The target is a YbjN domain-containing protein from Myxococcota.

Target sequence: MRDGAAAWEIRGVLDEIIRSAAQLLDAPVQKEGDSWFIDVWVFLDPHDESVEPRRQIVQLFGGESGDLLYLSSTIGPYEEGMALADMLRGMVGALHCSLHLAKGPDGAESLRVASAIETDDLDPERLSKRVREVAVFADRFEADLFGRDVDVR

Starting nanobody, the binder, numbered sequentially along its chain: QVQLVETGGGLVQAGGSLRLSCAASGNTFSRYSMGWFRQAPGKQRELVAAILVSGYTYYADSVKGRFTISRDNTKGSVYLQMNSLKPEDTAVYYCAASRRLLNSSTADYWGRGTQVTVSS

Predicted structure:
């Protein structure tokens, strides 16, 4: 008895805005189930061509009521002994995102950078900026924590 | 409370144009996403066009390129310019307002509707 037309309308508006935001980012976007995944290029030093850009995936999904669009990007698995205080200090420059510890379906925890934006305030330009912020912070922490795997003790 | 009143409907030949207007009463009009829905006899109501608080506009595929939504927050009005009208555009058109992403289940206020009839 659910109103499938209402659910379709929500996905249609979000789909259009999300795909337009990905286009502004020059980034591929794929929809899988109820989520969109934008594969963002992160340029660490645009003035140094020897530093290759990296790819960071940002997941987007809408809330059931249509009032929020959620963004999330995984940093990596949580491990006991991580310097969480240093990570929190590293979030000082984050204007619109936060650090989250989240459990997956197997109960294993992962570190994520997350954000949410009200759907009535969406447009592709604002969304693209939010996607980039989430991607940049998630990439920075991923590189700091896991990019030197051979050194990890 | 917000009241919505649609005007501008009528009979038009295929290929013609109409402009619908929706006057909103209330001092918080600018805080609402606004939109136009339509309902043909025997069919479900469908979202035709929306304009978000951000200014972003959305159109159903069936009307893209032919319809244009706009708003004037000073006058408290929303407009739907309908060009290149087709008989399948025949429906009652409803103005709606929402504090959330606009759809048939999240609209907070509805107008009474205005009939648009496109003859072939």
């Amino acid at each position: 008895m659910r109103d499938g037309a209402a659910a379709w309308e929500i996905r249609g508006v979000l789909d259009e805005i999300i795909r337009s935001a990905a286009q502004l980012l020059d980034a591929p976007v794929q929809k899988e189930g109820d989520s969109w995944f934008i594969d963002v290029w992160v340029f660490l030093d645009p003035h140094d061509e020897s530093v290759e850009p990296r790819r960071q995936i940002v997941q987007l999904f809408g809330g059931e009521s249509g009032d929020l669009l959620y963004l999330s990007s995984t940093i990596g698995p949580y491990e006991e002994g991580m310097a969480l205080a240093d990570m929190l200090r590293g979030m000082v420059g984050a204007l619109h995102c936060s650090l989250h510890l989240a459990k997956g379906p197997d109960g294993a925890e992962s570190l994520r950078v997350a954000s949410a934006i009200e759907t009535d305030d969406l447009d592709p330009e604002r969304l693209s900026k939010r996607v980039r912020e989430v991607a940049v912070f998630a990439d920075r922490f991923e590189a700091d924590l896991f990019g030197r795997d051979v050194d990890v003790r | 409370q917000v009241q919505l009143v649609e005007t501008g409907g009528g009979l038009v030949q295929a290929g013609g144009s109409l402009r619908l207007s929706c006057a909103a009463s209330g001092n918080t009009f600018s805080r609402y996403s606004m939109g136009w829905f339509r309902q043909a006899p025997g069919k479900q109501r469908e979202l035709v066009a929306a304009i978000l608080v951000s200014g972003y506009t959305y159109y159903a595929d069936s009307v893209k390129g032919r319809f244009t939504i706009s708003r004037d927050n000073t006058k408290g009005s929303v407009y739907l310019q309908m060009n290149s009208l087709k008989p399948e555009d025949t429906a009652v058109y409803y103005c709606a307002a929402s504090r959330r992403l606009l759809n048939s289940s999240t609209a907070d206020y509805w107008g009474r509707g205005t009939q648009v009839t496109v003859s072939s």

All structures and outcomes here are predictions from a model, and none has been checked by experiment.

What happens with S54N+S105N? In CDR2, S54 hydrogen-bonds to the backbone at target D120 and L122 and rests against D121. In CDR3, S105 only brushes target A6.

Result: Predicted affinity falls, and the model cannot place the variant reliably. Asparagine may be too large for the close fit at position 54, though either mutation could be responsible.

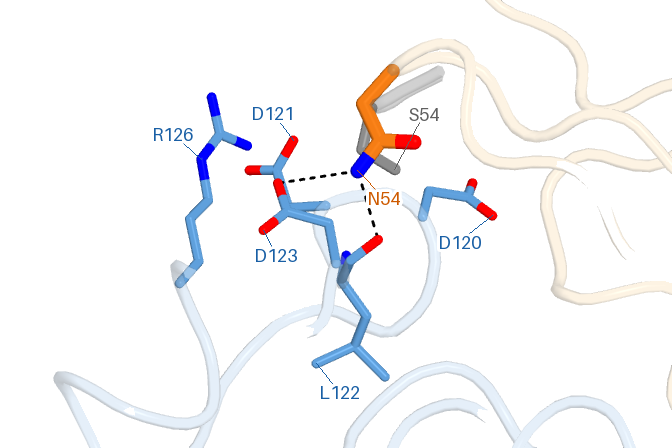
S54N near target D120, D121 and L122, with the old side chain gray, the new one orange and target residues blue. In every panel, a dashed line is a polar contact in that particular model; the text follows the consensus of the predictions, so the two can differ.

What does T106N do? This CDR3 threonine grazes target S65.

Result: The mutation is predicted to improve binding, and the variant becomes the parent sequence. N106 has no stable partner, but the nanobody shifts: L102 gains target T119, while L101 loses target L14 and N103 loses target E9. The benefit may be indirect, as the contacts do not clearly explain it.

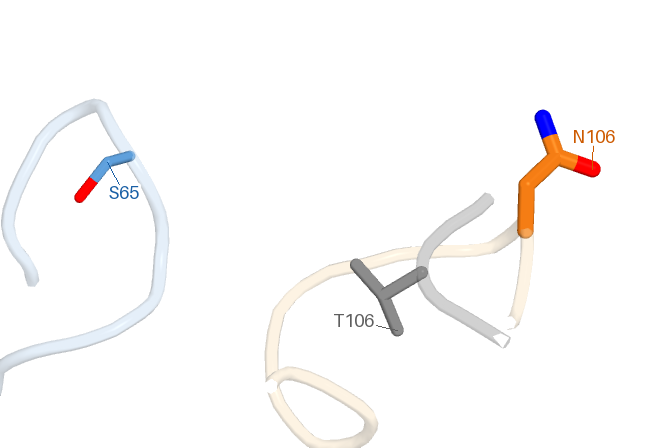
T106N with target S65.

How does S54P+S104M fare? S54 lies against target D121 and hydrogen-bonds to the L122 backbone, while S104 in CDR3 lightly touches target I10.

Result: Predicted affinity is far lower, with no dependable binding position. Proline lacks both serine's hydroxyl and a backbone NH, so it could disrupt CDR2's hydrogen bonding. Methionine's share is unknown.

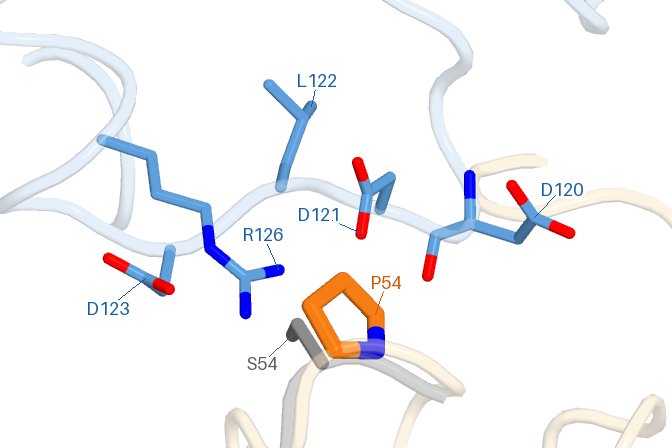
S54P with target D120, D121 and L122.

What about N103T, at a CDR3 residue that sits against target G66?

Result: This is predicted to be deleterious, and the placement becomes uncertain. Threonine branches close to the backbone and may not suit the loop shape that asparagine allows.

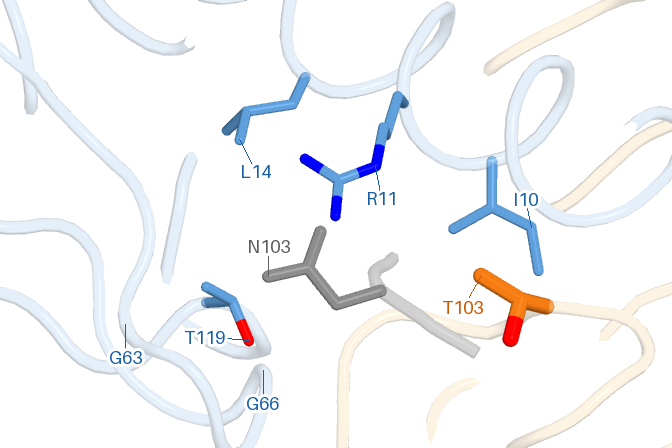
N103T with target I10, R11, L14 and G66.

What follows from S33G+Y58G? S33 in CDR1 skims target D120, and Y58 in CDR2 covers G12, V13 and E16 on a target helix.

Result: The modelled interface deteriorates sharply, leaving no trustworthy arrangement. Losing the aromatic ring probably uncovers the helix, and the glycines may also loosen both loops.

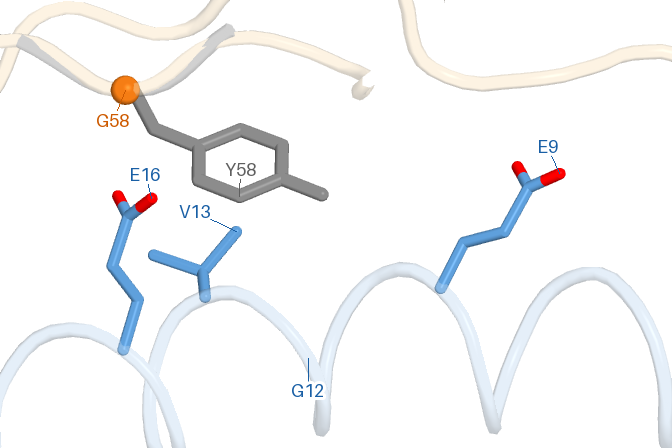
Y58G with target G12, V13 and E16.

What is the effect of L52R+S104W? L52 in CDR2 makes slight contact with target I17, T119, D120 and L122, and S104 with target I10.

Result: The pair is predicted to impair binding severely, and no clear complex emerges. Arginine brings length and charge to a partly hydrophobic spot, and tryptophan adds considerable bulk, so either might fit poorly.

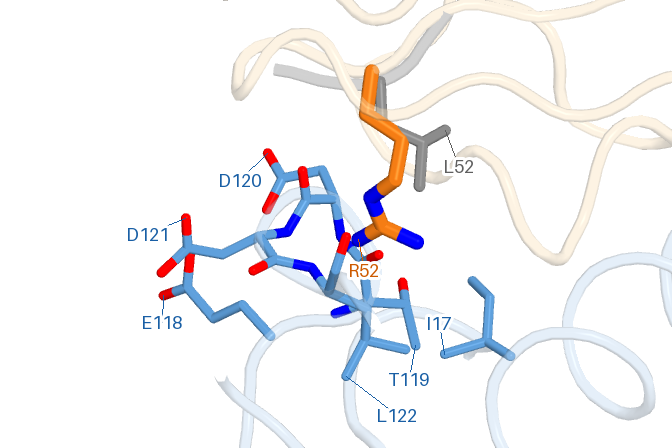
L52R with target I17, T119, D120 and L122.

How does CDR3 respond to S98L+S104E? S98 has no consistent target partner, and S104 just reaches target I10.

Result: Predicted affinity rises, and both mutations enter the parent sequence. L98 brushes target I10, and E104 lies against target A7. Elsewhere, S33 hydrogen-bonds to target D120, L101 meets target T119 and L102 meets target G62. Added hydrophobic surface and a negative charge near target R11 could each help.

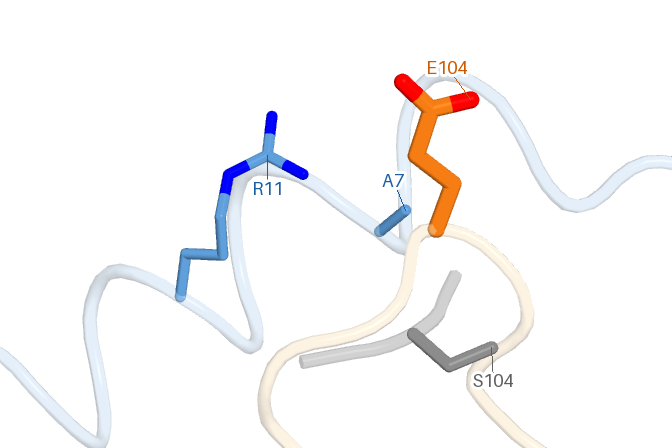
S104E with target A7 and R11.

What comes of Y56H+E104I? Y56 in CDR2 hydrogen-bonds to target E16 and leans on I17, D123 and P124. E104 contacts target A7.

Result: Predicted affinity drops steeply, and the model finds no convincing placement. Histidine may be too short to span tyrosine's partners, while isoleucine removes a potentially useful charge.

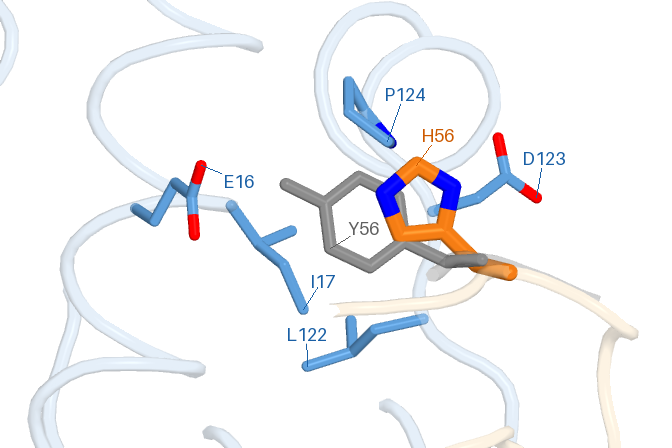
Y56H with target E16, I17, D123 and P124.

What happens with S33I+R100S? S33 hydrogen-bonds to target D120, and R100 in CDR3 rests on target G66.

Result: The modelled interface improves greatly, making this the parent sequence. I33 lies against target D120, and S100 hydrogen-bonds to target T119 and the G66 backbone. CDR2 adjusts too: L52 settles on target L122, V53 on target D121, and S54 trades its backbone bond with target D120 for one with D121. A small polar residue may let CDR3 sit closer while isoleucine fills space, but their contributions cannot be separated.

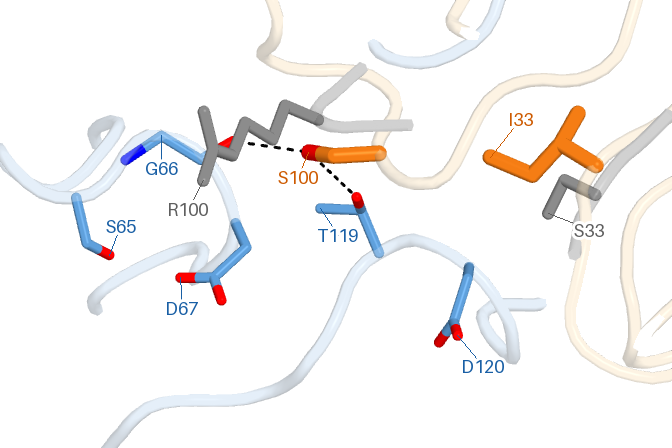
R100S and S33I with target G66, T119 and D120.

What does S105G+N106T do? S105 grazes target D3 and A7, and N106 now hydrogen-bonds to the backbone of target M1.

Result: The pair is predicted to be neutral and is not kept. G105 retains the light contacts, T106 only brushes target D3, and L102 gains a backbone hydrogen bond to target R11. The bond to M1 may be dispensable, or its loss may be offset.

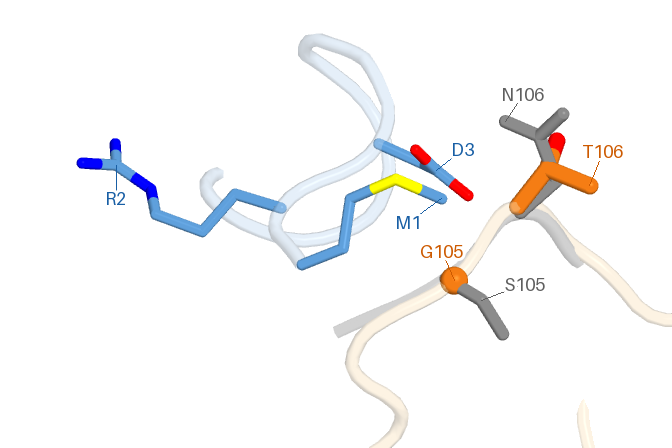
N106T and S105G with target M1, R2 and D3.

How does L52H+Y58H fare? L52 contacts target L122, and Y58 covers target V13 and E16.

Result: Predicted affinity is much lower, and the binding position is unresolved. Both histidines put more polar rings against hydrophobic surface, which plausibly weakens the packing.

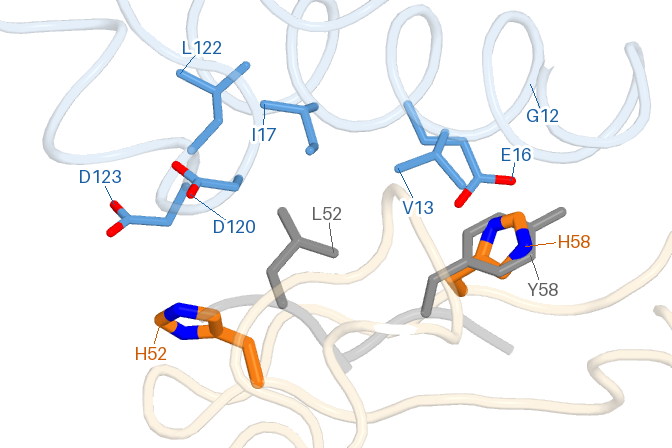
Y58H and L52H with target V13, E16, I17 and L122.

What about L52F alone, replacing the leucine beside target L122?

Result: It is predicted to be strongly deleterious. F52 reaches target V13, I17 and D120, and N103 gains a hydrogen bond to the target S65 backbone. However, Y56 loses its bond to target E16, L101 loses target V13 and L102 loses target R11. The ring seems to displace its neighbours, suggesting that shape matters here as well as hydrophobicity.

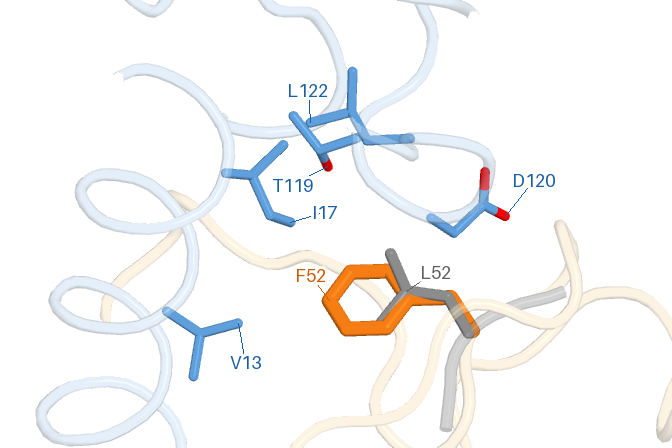
L52F with target V13, I17, D120 and L122.

What does S105G do by itself, given serine's faint contact with target D3 and A7?

Result: Predicted affinity is essentially unchanged, and the parent sequence stays. G105 skims target A7, and L102 again gains the backbone bond to target R11. This side chain appears to contribute little.

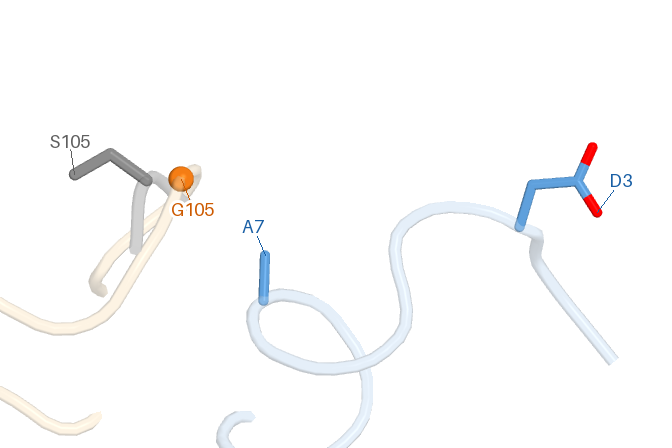
S105G with target D3 and A7.

What follows from S54A+L102E? S54 hydrogen-bonds to target D121 and L122. L102 in CDR3 nestles among target R11, L14, G62, G66, L68 and T119.

Result: The modelled interface deteriorates greatly, with no reliable docking. Glutamate probably pays a high price for burying its charge near the target's leucines, and alanine removes a hydroxyl. Neither effect is isolated.

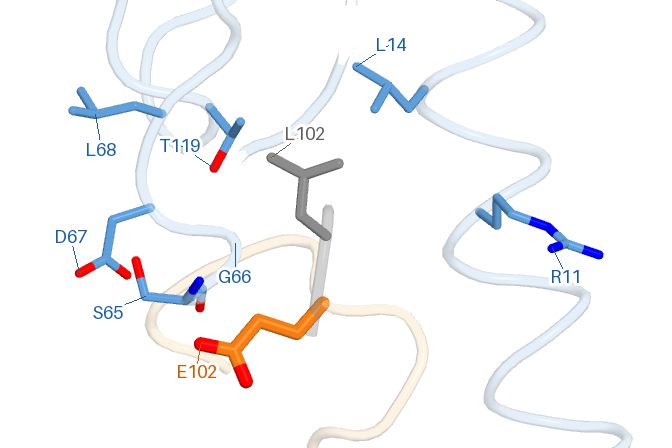
L102E with target R11, L14, G66, L68 and T119.

What is the effect of Y56H+L101P? Y56 bridges target E16, I17, D123 and P124. L101 in CDR3 lies across target I10, V13, L14 and T119, with a backbone hydrogen bond to T119.

Result: Predicted affinity falls sharply, and the placement is again doubtful. Proline would reduce hydrophobic coverage and constrain the backbone. Y56H has now appeared in two poor variants, which casts suspicion on it without proving its role.

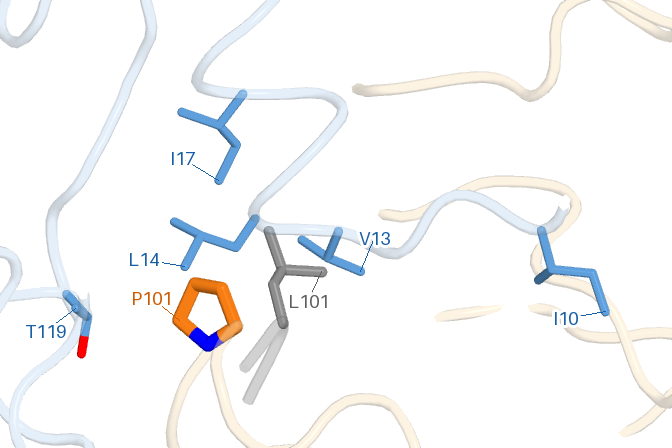
L101P with target I10, V13, L14 and T119.

How does V53P+N106D fare? V53 in CDR2 pairs backbone to backbone with target D120 and contacts D120 and D121. N106 bonds to the target M1 backbone.

Result: The pair is predicted to impair binding. P53 still touches target D120 but loses the hydrogen bond, and D106 rests against target R2. S54 loses its backbone bond to target D121, and L102 loses target R11. Since position 106 tolerated threonine, proline is the likelier cause, although aspartate's charge may also matter.

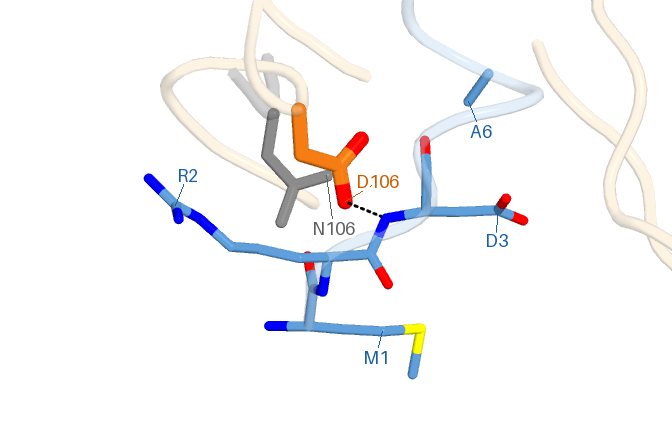
N106D with target M1, R2, D3 and A6.

What does A107I do, at a CDR3 position with no lasting target contact?

Result: It is predicted to be neutral and is not carried forward. I107 makes a backbone hydrogen bond to target D3, and L102 reaches target L69, so extra contacts need not raise predicted affinity.

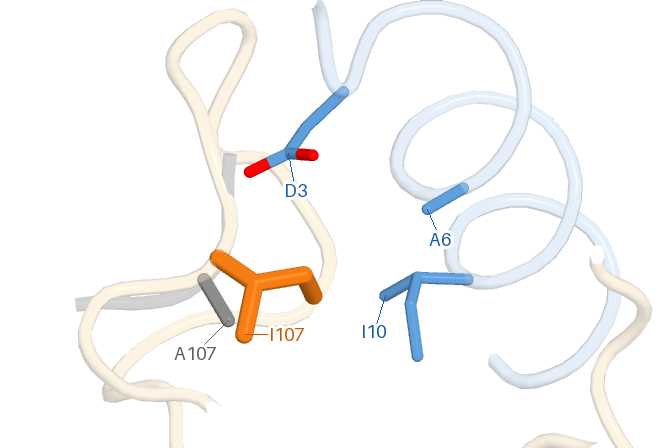
A107I with target D3, A6 and I10.

The best design carries S33I+S98L+R100S+S104E+T106N. Its predicted affinity is far higher than at the start, and its interface is modelled with confidence.

Final sequence: QVQLVETGGGLVQAGGSLRLSCAASGNTFSRYIMGWFRQAPGKQRELVAAILVSGYTYYADSVKGRFTISRDNTKGSVYLQMNSLKPEDTAVYYCAALRSLLNESNADYWGRGTQVTVSS

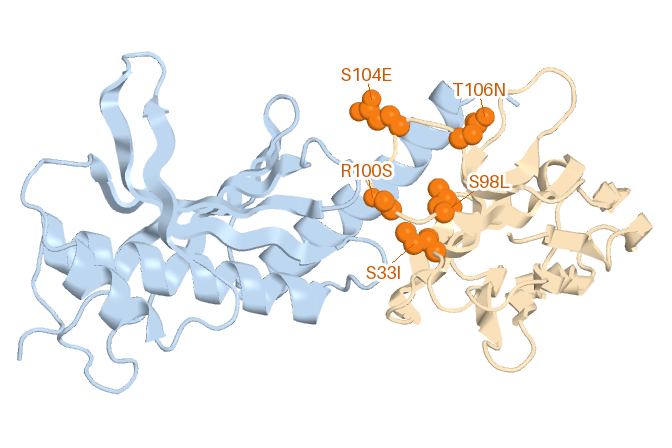
The whole final complex, with the target pale blue, the binder pale orange and side chains that differ from the start as orange spheres.

The predictions favor a binder that covers the target's hydrophobic helix face and hydrogen-bonds to its loop from T119 to L122. In CDR3, that means leucines at 101 and 102 against target I10, V13, L14 and L68, with a small polar S100 bonding to target G66 and T119. N103 is preferred to threonine. L98, I33 and E104, which ends up in a salt bridge with target R11, belong to favorable pairs whose individual effects are unknown.

In CDR2, the predictions favor leucine at 52, V53 and S54 for bonding along the target loop, and tyrosines at 56 and 58 around target E16. The framework adds a salt bridge from K64 to target E16, and F37 and L47 against target I10. Positions 105 to 107 appear more tolerant, although asparagine at 106 helped early on.

The clearest thing to avoid is a bulky ring at 52. With less certainty, because the mutations came in pairs, the predictions also disfavor proline at 53, 54 or 101, a charge at 52 or 102, and smaller replacements for the two tyrosines.